Designing a nanobody against a Flavobacteriaceae viral A-type inclusion protein

This site on the viral A-type inclusion protein from Flavobacteriaceae poses a problem of mixed chemistry. Its helices display oily methionines among charged and polar side chains, so a binder must cover the former without stranding the latter away from water. Structures, and whether a change strengthens or weakens binding, are computed here rather than measured.

Target sequence: MKYILLVLFTACLLSGSSCKEEKKVEEPSQMEEVMNIHDEVMPKMGTLGKLVGQLKPIADSLGAESIEAKAMKDLQDANKAMMDWMQGFGNRFDVEEIMKGKELSEEKKKWLKEEEDKVNKVKADINSSIEKAQEILNTQ

Starting nanobody: QLQLVESGGGLVQAGGSMRLSCAASGTIFAFNMGWHRQAPGKQRELVAKIFFNLTDYDDSVKGRFTISRDNTKNTVYLQMNSLKVEDTAVYYCAASEGLLGDYYYWGQGTQVTVSS

The two are predicted to dock like this:
């Protein structure tokens, strides 16, 4: 450990500009964190639709009480939750706040915490519905 | 794969108007949709984008161009008014699954030529 510290300190002095790191370490804003969750989830929306398409003929054959029909409903509910979240989110925040880093009022900071909690729940429901559907389809 | 096809380009006199369309092969409701343009010898630049009910524009086109979406046709539009010679470019429709990432899906482009 002492040798590592000495080498790093010496390298910083010798390299100058790279060791100085003139760039600040920037933490993502809470808005960026929420939008990163959105961006993580969006590719999974196609997977939801594909799994519904695979389950529907099975569910139609086996009936509404089958595990296949219930898994299909879970996928559909997760999809709706994501659509509803995006609509509600877009009604609460404007383009300057979402895309251009405009500072939020104290009231809107509280709204953003609420929206973060909601989208994390939507993410969990999407992931859970996908895993359940895939397990069911693998045992067919 | 999502496919995007632009239409509506052509020749127009300065001061005129033109409407571009971007037809998608699938549902685009939740996608971040954008119009980009590339003038001869220049890099491609974002012109307008629409995410859900939010729109944003490059400063050079604010007040002249309007992006919109038709939910029943899976189509995005760019209404271009008060056209200038400097608006001459190939216009591309693009889509992204995220707001913070690059556009992944691109149309082949439509030529817009504004004559003086």
């Amino acid at each position: 450990m002492k040798y590592i510290l000495l080498v790093l300190f010496t390298a910083c002095l010798l390299s100058g500009s790279s060791c100085k790191e003139e760039k600040k370490v920037e933490e993502p804003s809470q808005m960026e964190e929420v939008m990163n969750i959105h961006d993580e989830v969006m590719p999974k929306m196609g997977t939801l639709g594909k799994l519904v398409g695979q389950l529907k003929p099975i569910a139609d054959s086996l009936g509404a009480e089958s595990i296949e029909a219930k898994a299909m409903k879970d996928l559909q509910d997760a999809n709706k939750a994501m659509m509803d979240w995006m609509q509600g989110f877009g009604n609460r925040f404007d383009v300057e706040e979402i895309m251009k880093g405009k500072e939020l009022s104290e009231e809107k900071k509280k709204w953003l915490k609420e929206e973060e909690d909601k989208v994390n729940k939507v993410k969990a429901d999407i992931n859970s519905s996908i895993e359940k559907a895939q397990e069911i389809l693998n045992t067919q | 794969q999502l496919q995007l096809v632009e239409s509506g380009g052509g020749l127009v006199q300065a001061g005129g108007s033109m409407r571009l369309s971007c037809a998608a092969s699938g549902t685009i409701f939740a996608f971040n949709m954008g119009w980009h343009r590339q003038a001869p010898g220049k890099q491609r630049e974002l012109v307008a984008k629409i995410f859900f009910n939010l729109t944003d524009y490059d400063d050079s086109v604010k007040g002249r161009f309007t992006i919109s979406r038709d939910n029943t046709k899976n189509t995005v539009y760019l209404q271009m008014n008060s056209l200038k010679v400097e608006d001459t470019a190939v216009y591309y429709c693009a889509a992204s699954e995220g707001l913070l990432g690059d556009y992944y899906y691109w149309g082949q482009g439509t030529q817009v030529t504004v004559s003086s």

Numbering is sequential along each chain and follows no antibody scheme. Each step makes substitutions in the parent, the best nanobody so far.

Step 1 is L100R, in the binder's CDR3 loop. Leu100 rests against target Met35 and Asn36, and its backbone hydrogen-bonds to Asp39. The variant is predicted to be a worse binder than the parent. No reliable pose emerges, so contacts cannot explain the loss.

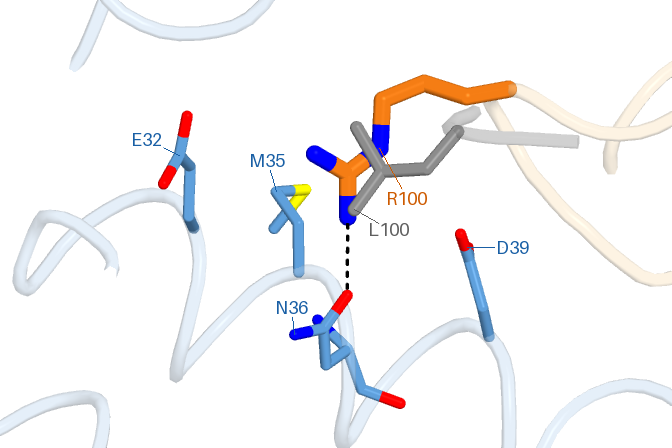
L100R near target Glu32, Met35, Asn36 and Asp39, with the old side chain gray, the new orange and target residues blue. These views use one predicted model apiece and draw its polar contacts as dashes; only those that persist from model to model count as bonds in the text.

Step 2 pairs L100T with E97L, replacing a CDR3 glutamate that grazes target His38, Asp39, Met42 and Pro43. Modelled binding underperforms the parent's. The variant's placement is uncertain, and either substitution could be responsible.

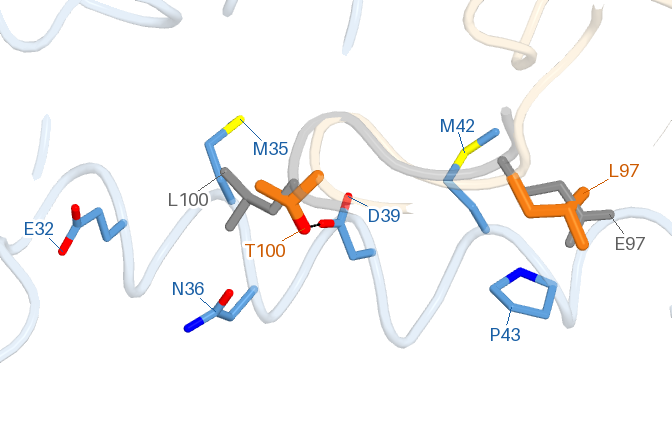
L100T and E97L near target Met35, Asp39, Met42 and Pro43.

Step 3 combines L100F with N53G in CDR2, where Asn53 hydrogen-bonds to target Asn91. The pair leaves the predicted hold looser. No clear pose results, but glycine cannot make a side-chain hydrogen bond, which may contribute.

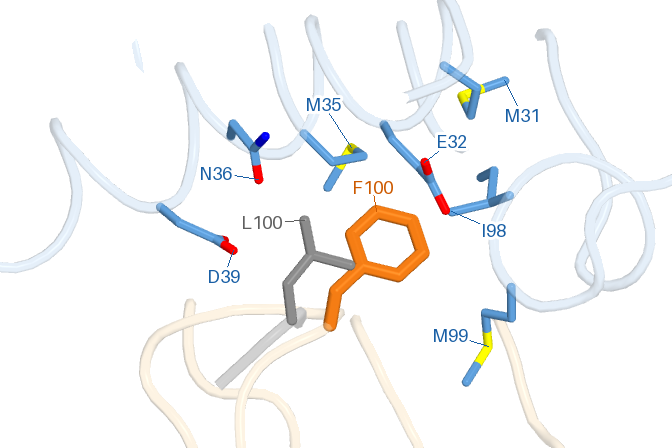
L100F near target Met35, Asn36 and Asp39.

Step 4 makes F52Y and E97M. Phe52 in CDR2 lies against target Met86 and Gln87, while binder Glu97 makes only glancing contact. The variant is computed to be a poorer binder than the parent. Its geometry is unresolved, though burying tyrosine's hydroxyl could carry a cost.

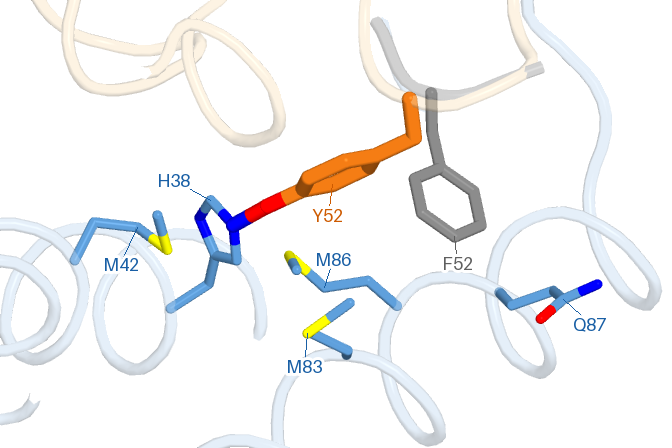
F52Y near target His38, Met86 and Gln87.

Step 5 joins L100H to K49Y, changing a CDR2 lysine that leans on target Met99. Predicted binding falls short of the parent's. Without a dependable structure, the cause stays open.

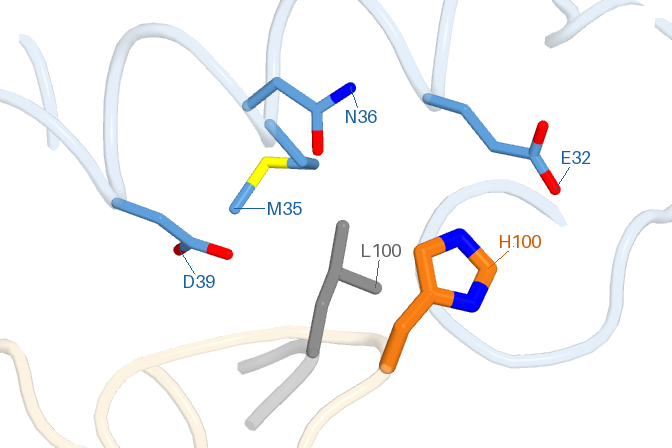
L100H near target Glu32, Met35, Asn36 and Asp39.

Step 6 makes L54M and L99N. Leu54 in CDR2 touches target Asp94 and Ile98, while Leu99 in CDR3 touches target Met35 and hydrogen-bonds through its backbone to Asp39. The modelled grip loosens. New contacts are uncertain, but losing either leucine's nonpolar fit might matter.

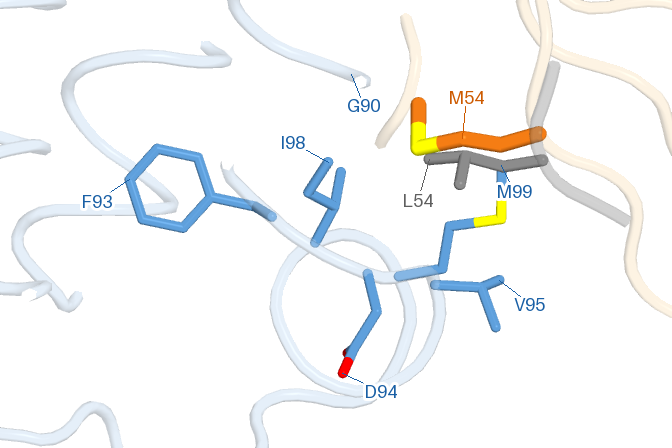
L54M near target Asp94, Val95 and Ile98.

Step 7 brings F51M and N53T to CDR2, where Phe51 meets target Met35 and His38, and Asn53 bonds to target Asn91. The variant is expected to be a weaker binder than the parent. It has no trustworthy pose, and either the lost ring or the lost amide could be the cause.

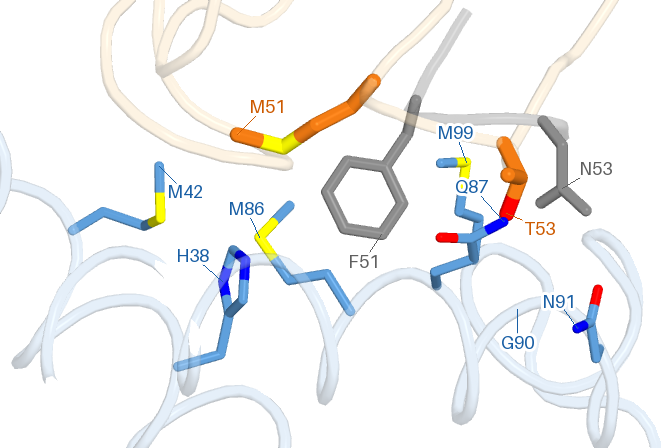
F51M and N53T near target His38, Gln87 and Asn91.

Step 8 makes N53Y and L54H, changing the neighbours that contact target Asn91, Asp94 and Ile98. Computed binding trails the parent's. Adjacent rings may crowd this part of CDR2, although no reliable structure shows it.

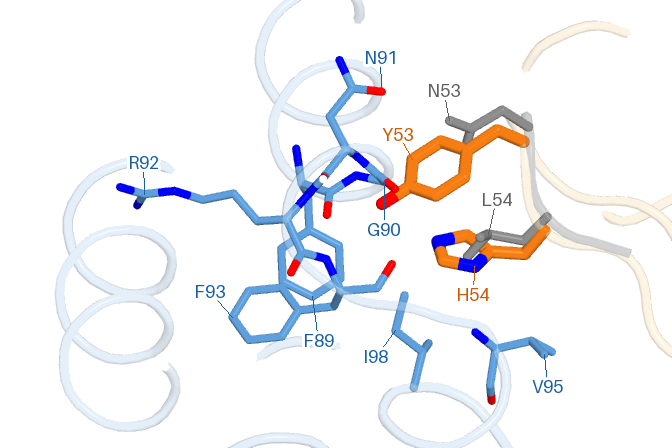
L54H and N53Y laid onto the earlier design's pose, near target Gly90, Asn91 and Val95.

Step 9 is L54V alone, shortening the side chain that reaches target Asp94 and Ile98. This leaves the predicted hold weaker. The pose is uncertain, but valine, methionine and histidine all appear in losing variants, suggesting that leucine's shape suits this spot.

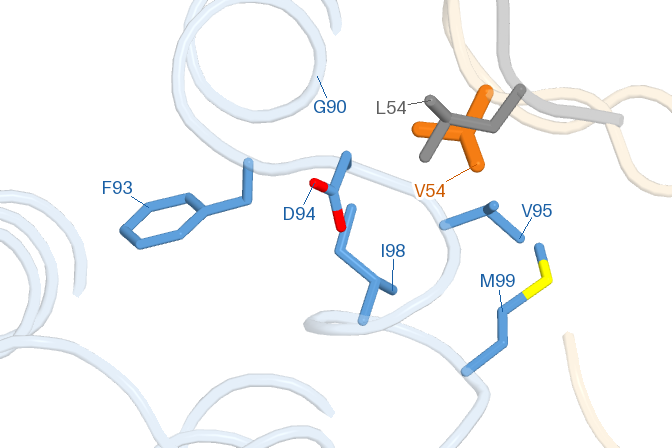
L54V near target Asp94, Val95 and Ile98.

Step 10 is L99K, at the leucine beside target Met35 and Asp39. The variant is modelled as a worse binder than the parent. It cannot be placed with confidence, but a polar side chain here, as in step 6, may sacrifice useful nonpolar contact.

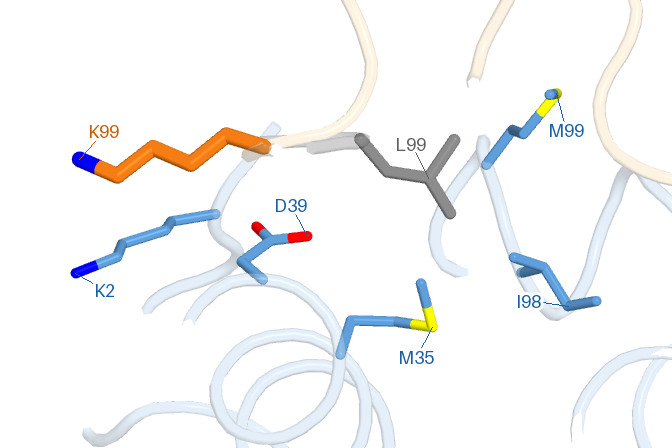
L99K near target Met35, Asp39 and Met99.

Step 11 combines L100R with G101K, still on the starting design. Leu100 contacts target Met35, Asn36 and Asp39, while binder Gly101 only brushes Asp39. Predicted binding outperforms the parent's, and both substitutions carry forward.

Arg100 now lies against target Glu32 and keeps the backbone bond to Asp39, which binder Lys101 scarcely touches. Binder Phe52 gains contact with target His38 and Phe89, and binder Leu99 with target Met99. Because L100R alone loses, G101K makes the difference in this background, though it is never tested by itself. Extra positive charge may suit this acidic helix, or replacing a flexible glycine may steady the loop.

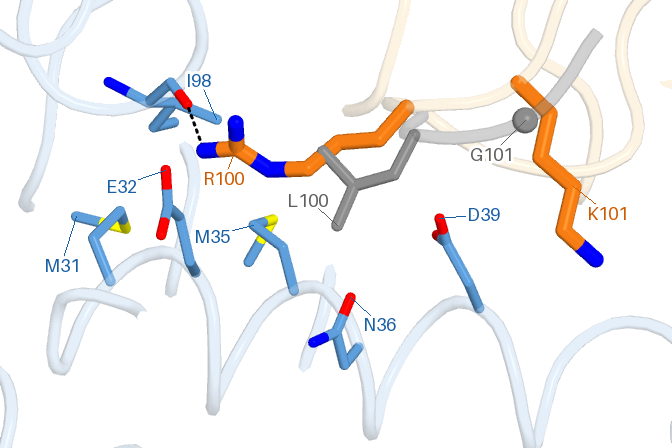
L100R and G101K near target Glu32, Met35, Asn36 and Asp39.

Step 12 is N53Y alone. In the new parent, Asn53 nestles against target Gln87 and Gly90 and hydrogen-bonds to Asn91. The predicted hold becomes far looser. No credible pose remains. Tyrosine probably forfeits the amide's close fit and hydrogen bond, a reading consistent with the earlier glycine and threonine variants.

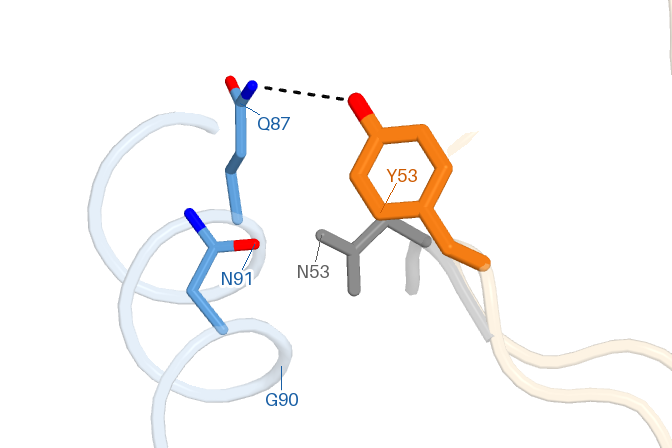
N53Y near target Gln87, Gly90 and Asn91.

Step 13 makes K49W and G98N. Lys49 now only skims target Met99, and Gly98 in CDR3 hardly reaches target Asp39. The variant is predicted to be a far worse binder than the parent. Its pose is unresolved, and such faint contacts do not explain so large a loss. Either larger side chain might disturb the binder's own loops.

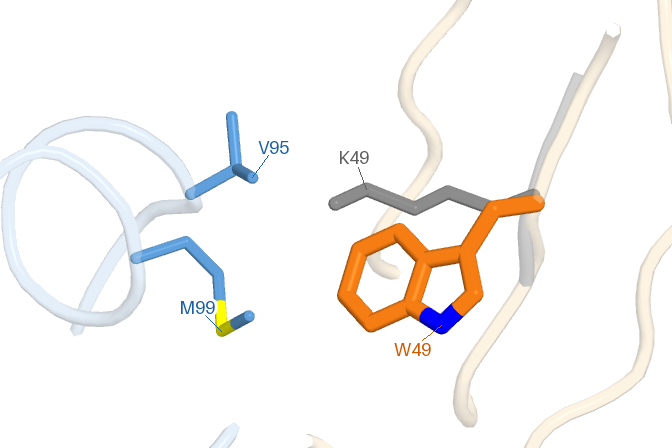
K49W near target Val95 and Met99.

Step 14 is F31P in CDR1, where Phe31 has no consistent contact with the target. Computed binding surpasses the parent's, and the proline is kept. Pro31 sits against target Met42, binder Phe29 also gains contact with that methionine, and binder Arg100 reaches target Met35. Proline's compact ring restricts the backbone, which may shape CDR1 to fit around the methionine.

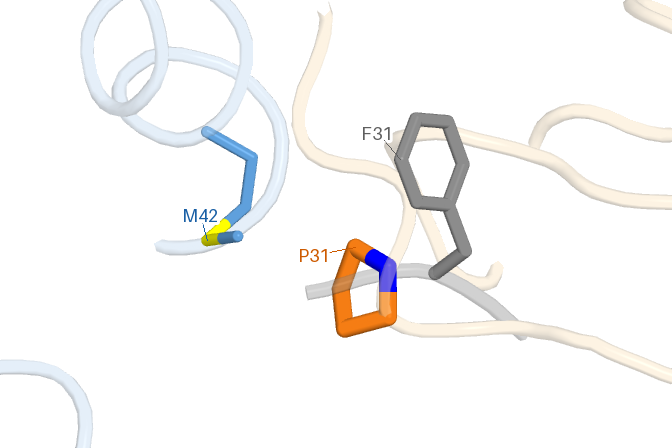
F31P beside target Met42.

Step 15 makes F51Y and R100T. In this parent, Phe51 covers target Val95, Ile98 and Met99, while Arg100 lies along target Glu32 and Met35 with its backbone bonded to Asp39. The pair leaves the modelled grip looser and is dropped.

Tyr51 hydrogen-bonds to target His38 and still touches Met99, but leaves Val95 and Ile98. Thr100 adds a hydrogen bond to target Asp39 but gives up Glu32 and Met35, and binder Asn53 loses contact with target Gln87. The new bonds apparently do not repay the lost packing and charge, perhaps because polar groups must shed water to form them.

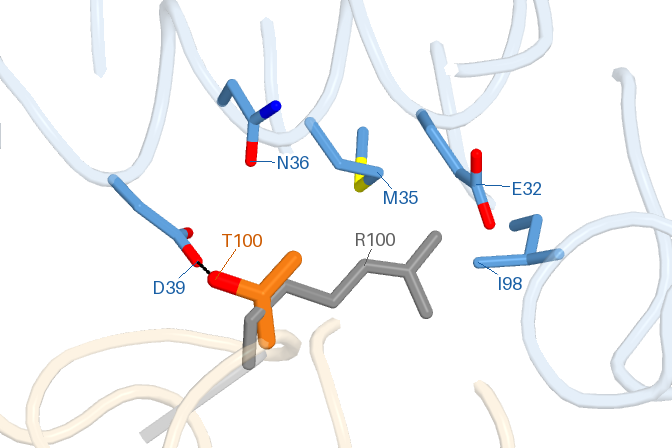
R100T near target Glu32, Met35 and Asp39.

Step 16 makes D56W and E97Q. Asp56 in CDR2 touches target Val95 and forms a salt bridge with Lys100, while binder Glu97 now rests on target Pro43. The variant is predicted to be a better binder than the parent, and both substitutions stay.

Trp56 spans target Val95 and Met99, Gln97 retains target Pro43, and binder Leu54 loses contact with target Asp94. Burying a broad ring may be worth more than the salt bridge, and removing negative charges may ease the approach to the target's acidic residues. Neither substitution can be credited separately.

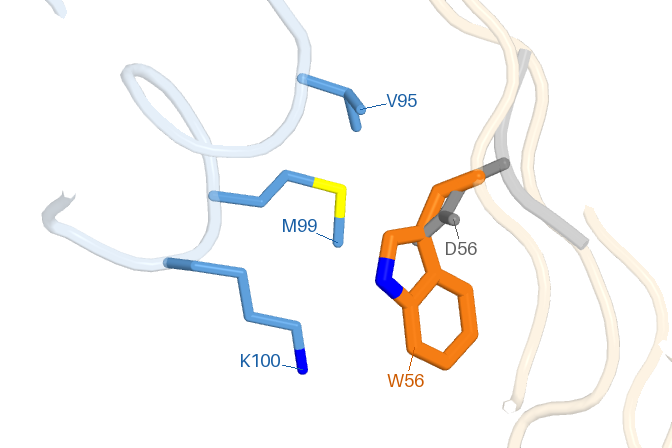
D56W near target Val95, Met99 and Lys100.

The best design overall carries F31P, D56W, E97Q, L100R and G101K. It is predicted to bind far better than the starting nanobody, with a confidently modelled interface.

Final sequence: QLQLVESGGGLVQAGGSMRLSCAASGTIFAPNMGWHRQAPGKQRELVAKIFFNLTWYDDSVKGRFTISRDNTKNTVYLQMNSLKVEDTAVYYCAASQGLRKDYYYWGQGTQVTVSS

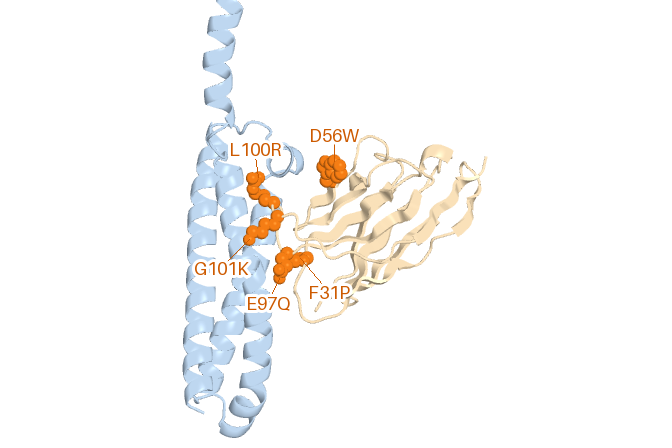
The final complex, with the target pale blue, the binder pale orange and side chains that differ from the start as orange spheres.

The predictions favor a binder that covers the target's methionines with nonpolar rings. Binder Phe29 and Pro31 meet target Met42, and binder Phe52 sits among target Met35, His38, Met86 and Phe89. Binder Phe51, Leu54 and Trp56 cover the patch around target Val95.

Polar contacts complete the modelled fit. Binder Asn53 hydrogen-bonds to target Asn91, and the backbones of binder Leu99 and Arg100 bond to target Asp39. Arg100, favored when accompanied by Lys101, also forms a salt bridge with target Glu32 and a hydrogen bond to Asn36. Neutral Gln97 rests on target Pro43.

In the binder, the predictions argue against tyrosine at 53, valine at 54, lysine at 99, and tryptophan at 49 together with asparagine at 98. They also caution against giving up nonpolar packing merely to add hydrogen bonds.